# Minibinder mutations against a DUF982 domain-containing protein

The target, a DUF982 domain-containing protein from the Rhizobium/Agrobacterium group: MAAKMWDSPVCVGDDLIFGPFQAHQFLKSRRKHHLDPSLAAAEAAIRAALDGRVTVDEARERFQAALNSAKLS

The starting design, a 91-residue minibinder: SLKFFHKFKRKTLLKALKKILKEILEVLQKIKKKPSPSSKIIFSDLISNFNYLKKYINELEAEGDTEGEEELAEVLAIAEKIKKELEEMEQ

Co-folded model of the target and the binder:
Amino acid sequence: MAAKMWDSPVCVGDDLIFGPFQAHQFLKSRRKHHLDPSLAAAEAAIRAALDGRVTVDEARERFQAALNSAKLS
Amino acid sequence: SLKFFHKFKRKTLLKALKKILKEILEVLQKIKKKPSPSSKIIFSDLISNFNYLKKYINELEAEGDTEGEEELAEVLAIAEKIKKELEEMEQ
């Protein structure tokens, strides 16, 4: 499954997330705190991008928005 | 250098690059050892991702900053291993 990286990484605390695969790993590792509806929507968008069903840019927008909503950015 | 490059600390970017490059190298080595029908698609994606990441590596080298010298050396070493693996697998 092709997963093109983002033109610019997303910053999360001390981490830089370069693309949908890295974002998936990030969300997977935080599953214990993953009750925010925004993060659930971001996880769905990230999976869709990994499957080629949405663009990587759309996934980036949703991931960034979810991080902002959860105050993780 | 790219404008967003100055938004991130040099060491933060170096740590992230090291992690991703290690992941790329591991997948390349697995494909080399156990090729499968999907290996060509995965291989193409890894080349594309590696070429994209080389932009950041080149910019960090060009900075000439002494901060993160050890981290940069680690990143460069992993990148060189990836280059060698790619060259071997293309033959």

The site combined the target's N-terminal loop (M5 to P9), strand residues C11 and L16, loop residue F18 and helical Q22. At the start, binder F4 and F8 covered target S8, P9, C11 and L16, helix 2 lay along L16, F18 and Q22, and helix 3 met M5 and F18.

All structures and binding effects here were computed, reflecting a prediction model's judgment of the interface rather than any measurement. Each candidate was made from the incumbent, the best design so far, and compared with it.

## Y52E

Binder Y52, in helix 3, rested on target M5 and hydrogen-bonded to the backbone of W6 and D7. With glutamate there, predicted binding was greatly improved, and the candidate became the incumbent. E52 kept the M5 contact without those hydrogen bonds, and binder Y56 now reached M5 too. Removing the ring may have let helix 3 settle better, though the contacts hardly explain so large a gain.

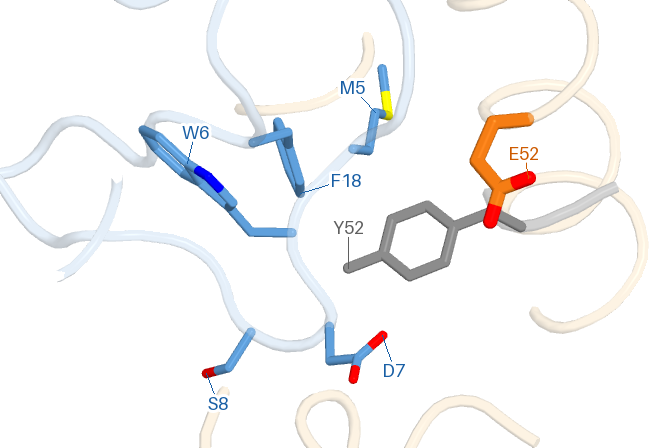
Y52E near target M5, W6 and D7, with the old side chain gray, the new one orange and target residues blue. Dashes in these pictures mark polar contacts in a single prediction; some don't hold up in repeat predictions, and the text doesn't count them.

## L17F

Binder L17, in helix 2, only grazed target F18. The phenylalanine candidate ranked far lower. F17 did pack against F18, but the binder lost contacts from F4 to S8, A16 to F18 and Y56 to M5, and its K30 came near the like-charged target K28. The ring probably crowded its neighbors out of place.

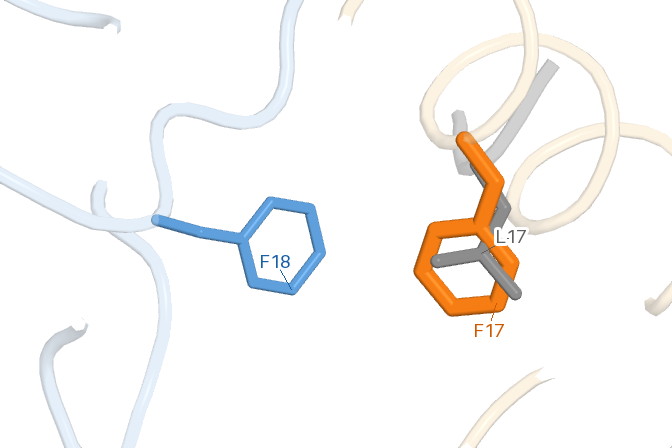
L17F beside target F18.

## Y56R

Binder Y56, in helix 3, lay against target M5 and F18. Arginine made a much poorer predicted binder, which the model could not place reliably. A flexible, charged side chain was presumably a poor substitute for an aromatic ring against these nonpolar residues.

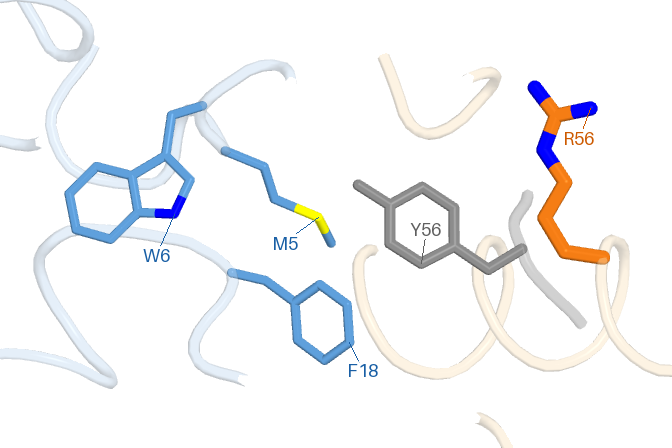
Y56R with target M5, W6 and F18.

## L46K

Binder L46, in helix 3, sat against target F21. Predicted binding was sharply reduced by lysine. K46 found no lasting partner and the binder shifted, gaining contacts from T12 to L16 and L53 to F18 while F4 left S8 and F18, and E52 left M5. The F21 ring likely needed a hydrophobic neighbor here.

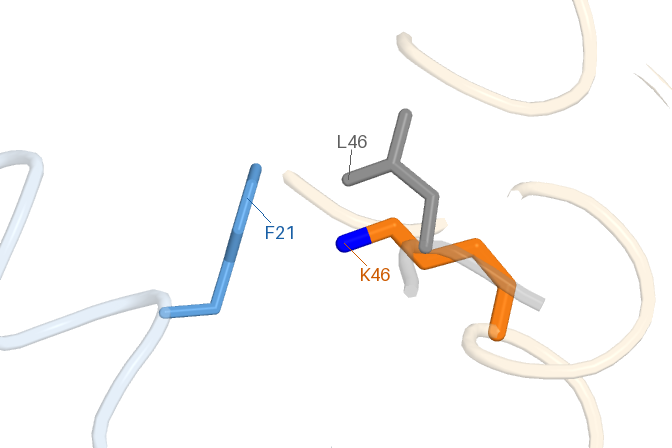
L46K next to target F21.

## F4I and I20V

Binder F4, in helix 1, spanned target S8, P9 and F18, while I20, in helix 2, touched F18 and Q22. The double mutant ranked lower. V20 kept both partners, but I4 reached only P9, and contacts from binder D45 to A3 and Y56 to M5 disappeared. Smaller side chains may have loosened the packing, though this candidate could not separate the two effects.

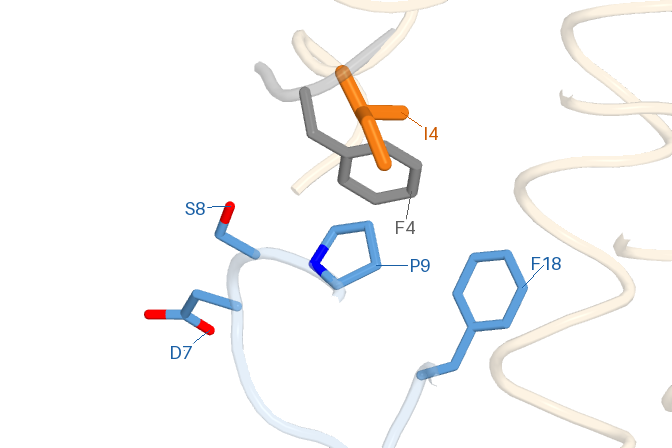
F4I with target S8, P9 and F18.

## V27T

Binder V27, in helix 2, brushed target F21. Threonine left predicted binding essentially unchanged, and the incumbent stayed. T27 leaned on F21, while binder D45 lost its contact with A3. Threonine has nearly the shape of valine, which may explain why its hydroxyl was tolerated.

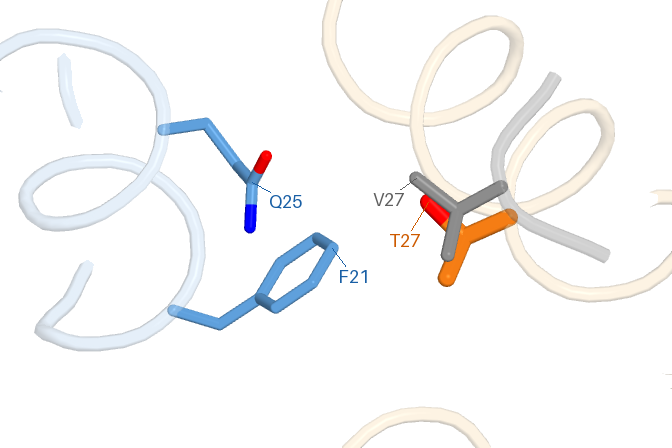
V27T near target F21 and Q25.

## I20L and Y56A

Both positions bordered target F18, with binder I20 also touching Q22 and Y56 also touching M5. By the model, this candidate was far less likely to bind. No dependable bound arrangement emerged. Reshaping one side chain and truncating the other plausibly disrupted the packing around F18, but either mutation could have been responsible.

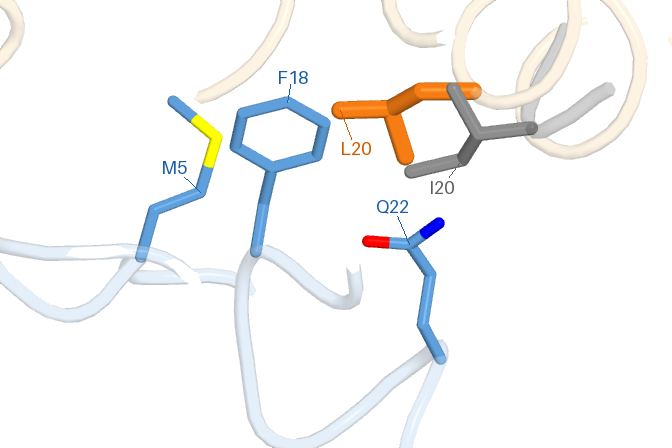
I20L with target M5, F18 and Q22.

## S48D

Binder S48, in helix 3, made glancing contact with target A3. The aspartate candidate ranked about level with the incumbent and was not kept. D48 skimmed target K4 without forming a salt bridge, while binder I24 gained F21 and D45 lost A3. The position seemed too peripheral for the charge to matter.

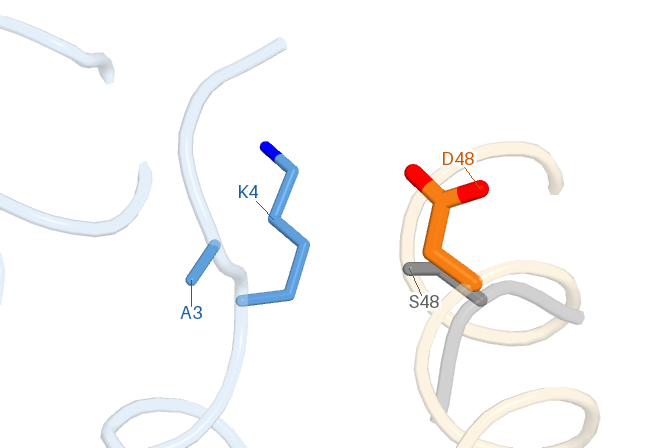
S48D beside target A3 and K4.

## I20L

Binder I20, lying against target F18 and Q22, was now changed to leucine alone. The result was a far poorer predicted binder, with no trustworthy placement on the target. Leucine matches isoleucine in size but branches farther from the backbone, so shape probably mattered. This mutation was enough to account for the earlier double mutant's drop, leaving the effect of Y56A unknown.

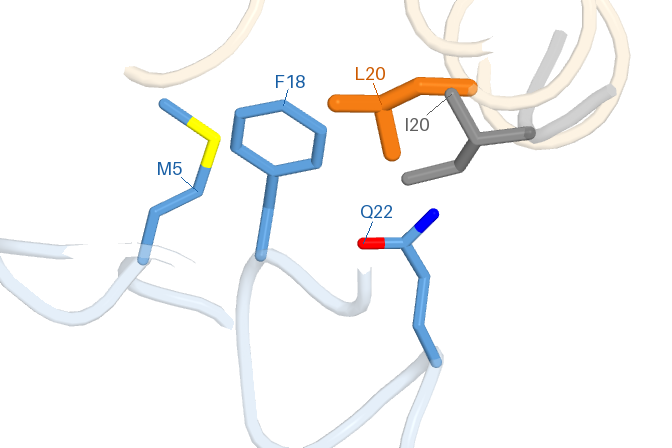
I20L alone, with target M5, F18 and Q22.

## L13Y

Binder L13, in helix 2, lightly touched target L16. Tyrosine ranked far lower, and the model could not settle on a complex. Without contacts to inspect, the cause was uncertain, but a bulky ring may have disturbed the interface or the binder's own packing.

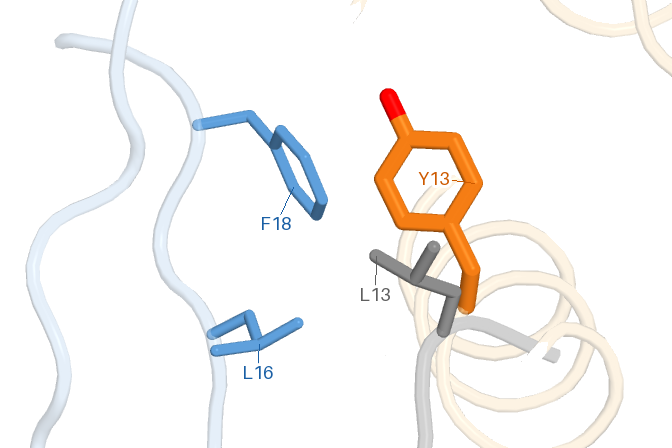
L13Y near target L16 and F18.

## L53M

Binder L53, in helix 3, pressed against target M5. Predicted binding was reduced with methionine. M53 only skirted M5 and F18, and binder Y56 also lost M5. Compact, branched leucine apparently filled this space better than a flexible chain of similar hydrophobicity.

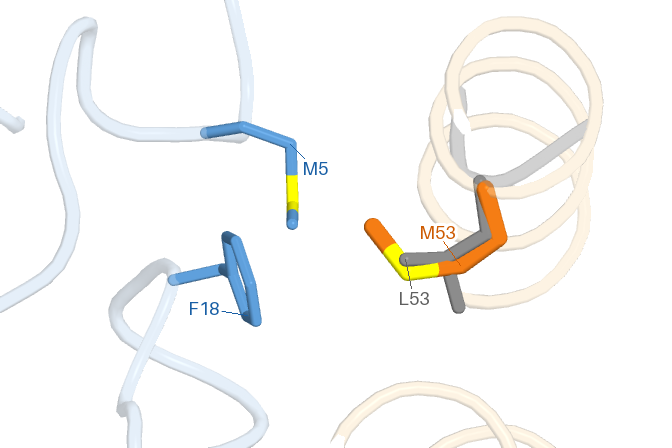
L53M with target M5 and F18.

## F8S

Binder F8, in the loop after helix 1, covered target C11 and L16. The serine candidate was much less likely to bind, by the model, and its position on the target was uncertain. A small polar side chain presumably left this nonpolar strand surface uncovered.

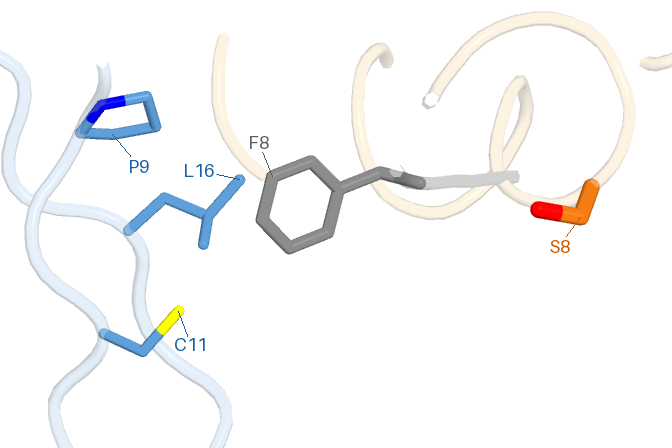
F8S laid onto the earlier design's pose, with target P9, C11 and L16.

## K19M

Binder K19, in helix 2, formed a salt bridge with target D15. Methionine made a much poorer predicted binder. M19 had no consistent contact with the target, and although binder K15 took over the bridge to D15, F4 lost S8. This suggested that the positive charge was most useful when supplied from position 19.

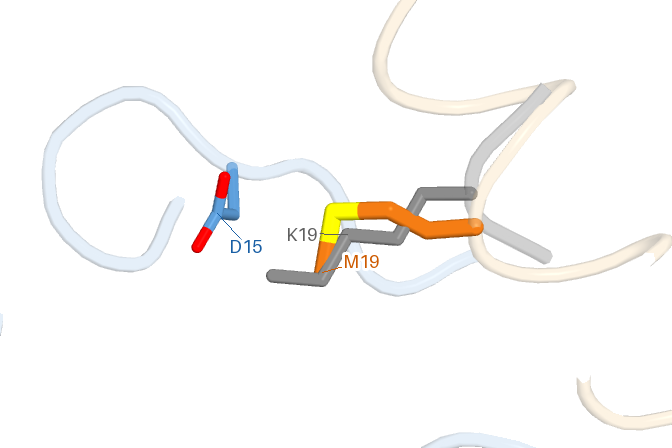
K19M beside target D15.

## E23M

Binder E23, in helix 2, had only marginal contact with target Q22. The methionine candidate ranked higher and became the incumbent. M23 lay across target F21, Q22 and Q25, and binder I42 also reached F21. A long, uncharged side chain likely suited the aromatic ring and the glutamines' methylene groups better than a carboxylate did.

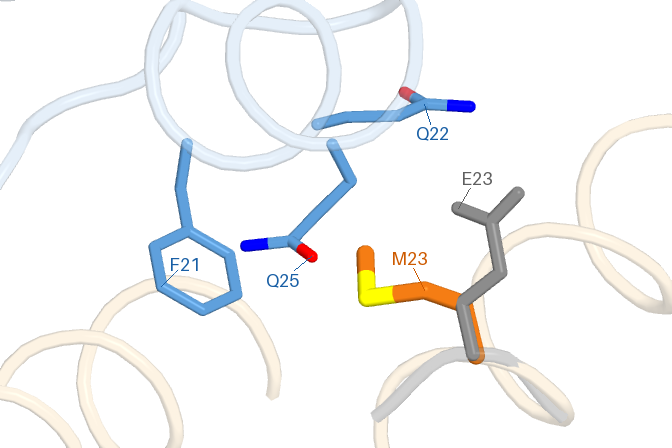
E23M with target F21, Q22 and Q25.

## M23T and D45G

Binder M23 spanned target F21, Q22 and Q25, while D45, in helix 3, touched F21 and hydrogen-bonded to the backbone of A3. Together, the mutations reduced predicted binding. T23 kept F21 and Q25 but missed Q22, G45 had no stable partner, and contacts from binder F8 to P9 and I42 to F21 were lost. Shorter reach, the missing hydrogen bond or a less stable helix could each have contributed.

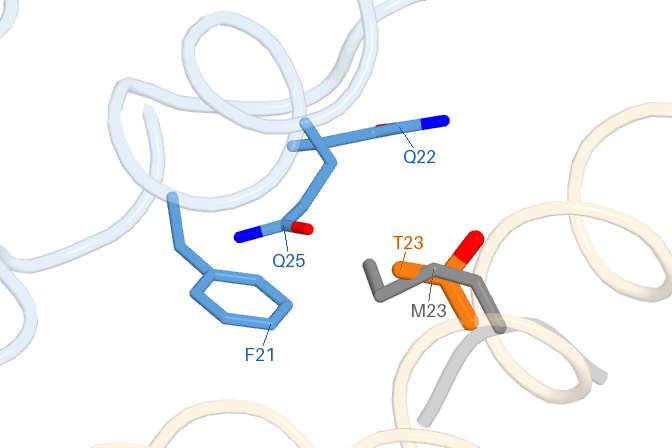
M23T with target F21, Q22 and Q25.

## A16G and I41K

Binder A16, in helix 2, nestled against target L16 and F18, whereas I41, in helix 3, had no regular target contact. The pair produced a better predicted binder, which replaced the incumbent. G16 touched its two partners only faintly, and K41 hydrogen-bonded to the backbone of target L50. Binder K19 added packing against D15, and E52 gained a hydrogen bond to the M5 backbone. Glycine may have allowed a closer approach and lysine may have added an anchor, but neither was tested alone.

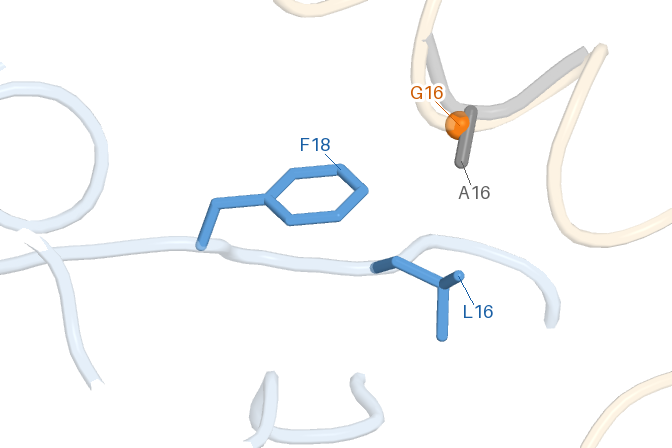
A16G beside target L16 and F18.

## I20V

Binder I20, still against target F18 and Q22, was shortened to valine as a single mutation. The candidate ranked lower and was not kept. V20 held both partners, binder L17 reached F18, and K41 formed a salt bridge with target D51. However, binder N49 moved from M5 to F21, K19 lost its packing on D15, and D45 lost its hydrogen bond to A3. Valine keeps isoleucine's branching but lacks one carbon, so it probably underfilled a space that leucine fitted even less well.

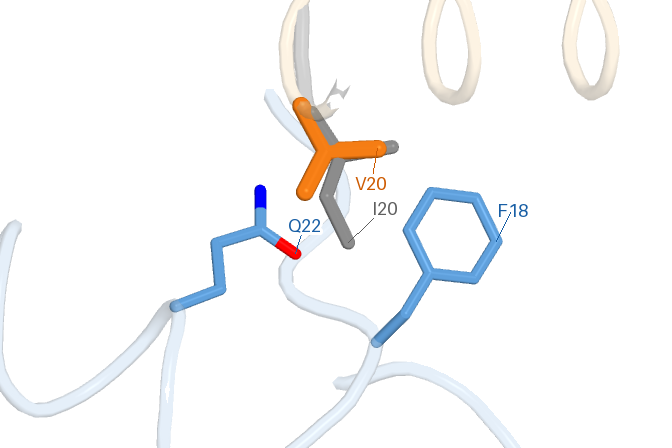
I20V with target F18 and Q22.

## The final design

The best design overall carried A16G, E23M, I41K and Y52E: SLKFFHKFKRKTLLKGLKKILKMILEVLQKIKKKPSPSSKKIFSDLISNFNELKKYINELEAEGDTEGEEELAEVLAIAEKIKKELEEMEQ

It ranked far higher than the start, and its interface was predicted with confidence.

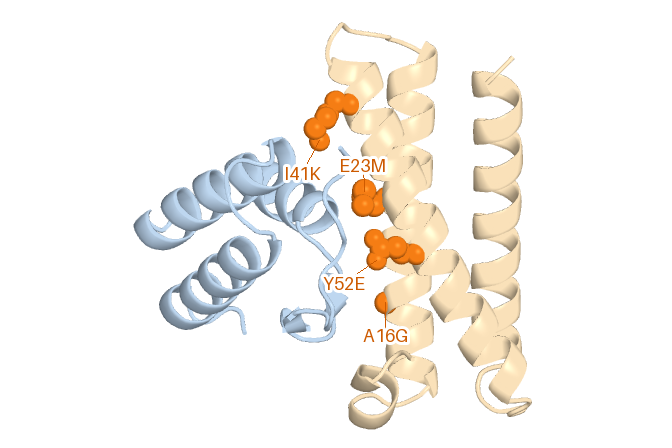
The final complex, with the target pale blue, the binder pale orange and side chains that differ from the start as orange spheres.

## What the target wants

The predictions favored closely fitted, mostly nonpolar packing around target M5, F18 and F21. On the binder, that meant isoleucine at 20 against F18 and Q22, leucine at 46 against F21, leucine at 53 against M5, and tyrosine at 56 across M5 and F18. Methionine at 23 extended this surface over F21, Q22 and Q25. Phenylalanine at 8 covered P9, C11 and L16, and phenylalanine at 4 covered S8, P9 and F18, although position 4 was never changed alone.

Among polar residues, the model preferred lysine at 19 facing target D15, and glutamate over tyrosine at 52 beside M5. Binder D45 and K41 hydrogen-bonded to the target backbone at A3 and L50, but their individual value was unresolved, as was that of G16. Positions 27 and 48 tolerated the polar substitutions tried.

The predictions argued against positive charges at 46 and 56, aromatic rings at 13 and 17, and removing the ring at 8 or the charge at 19. Even conservative swaps at 20 and 53 reduced predicted binding, so side-chain shape appeared to matter there as well as hydrophobicity.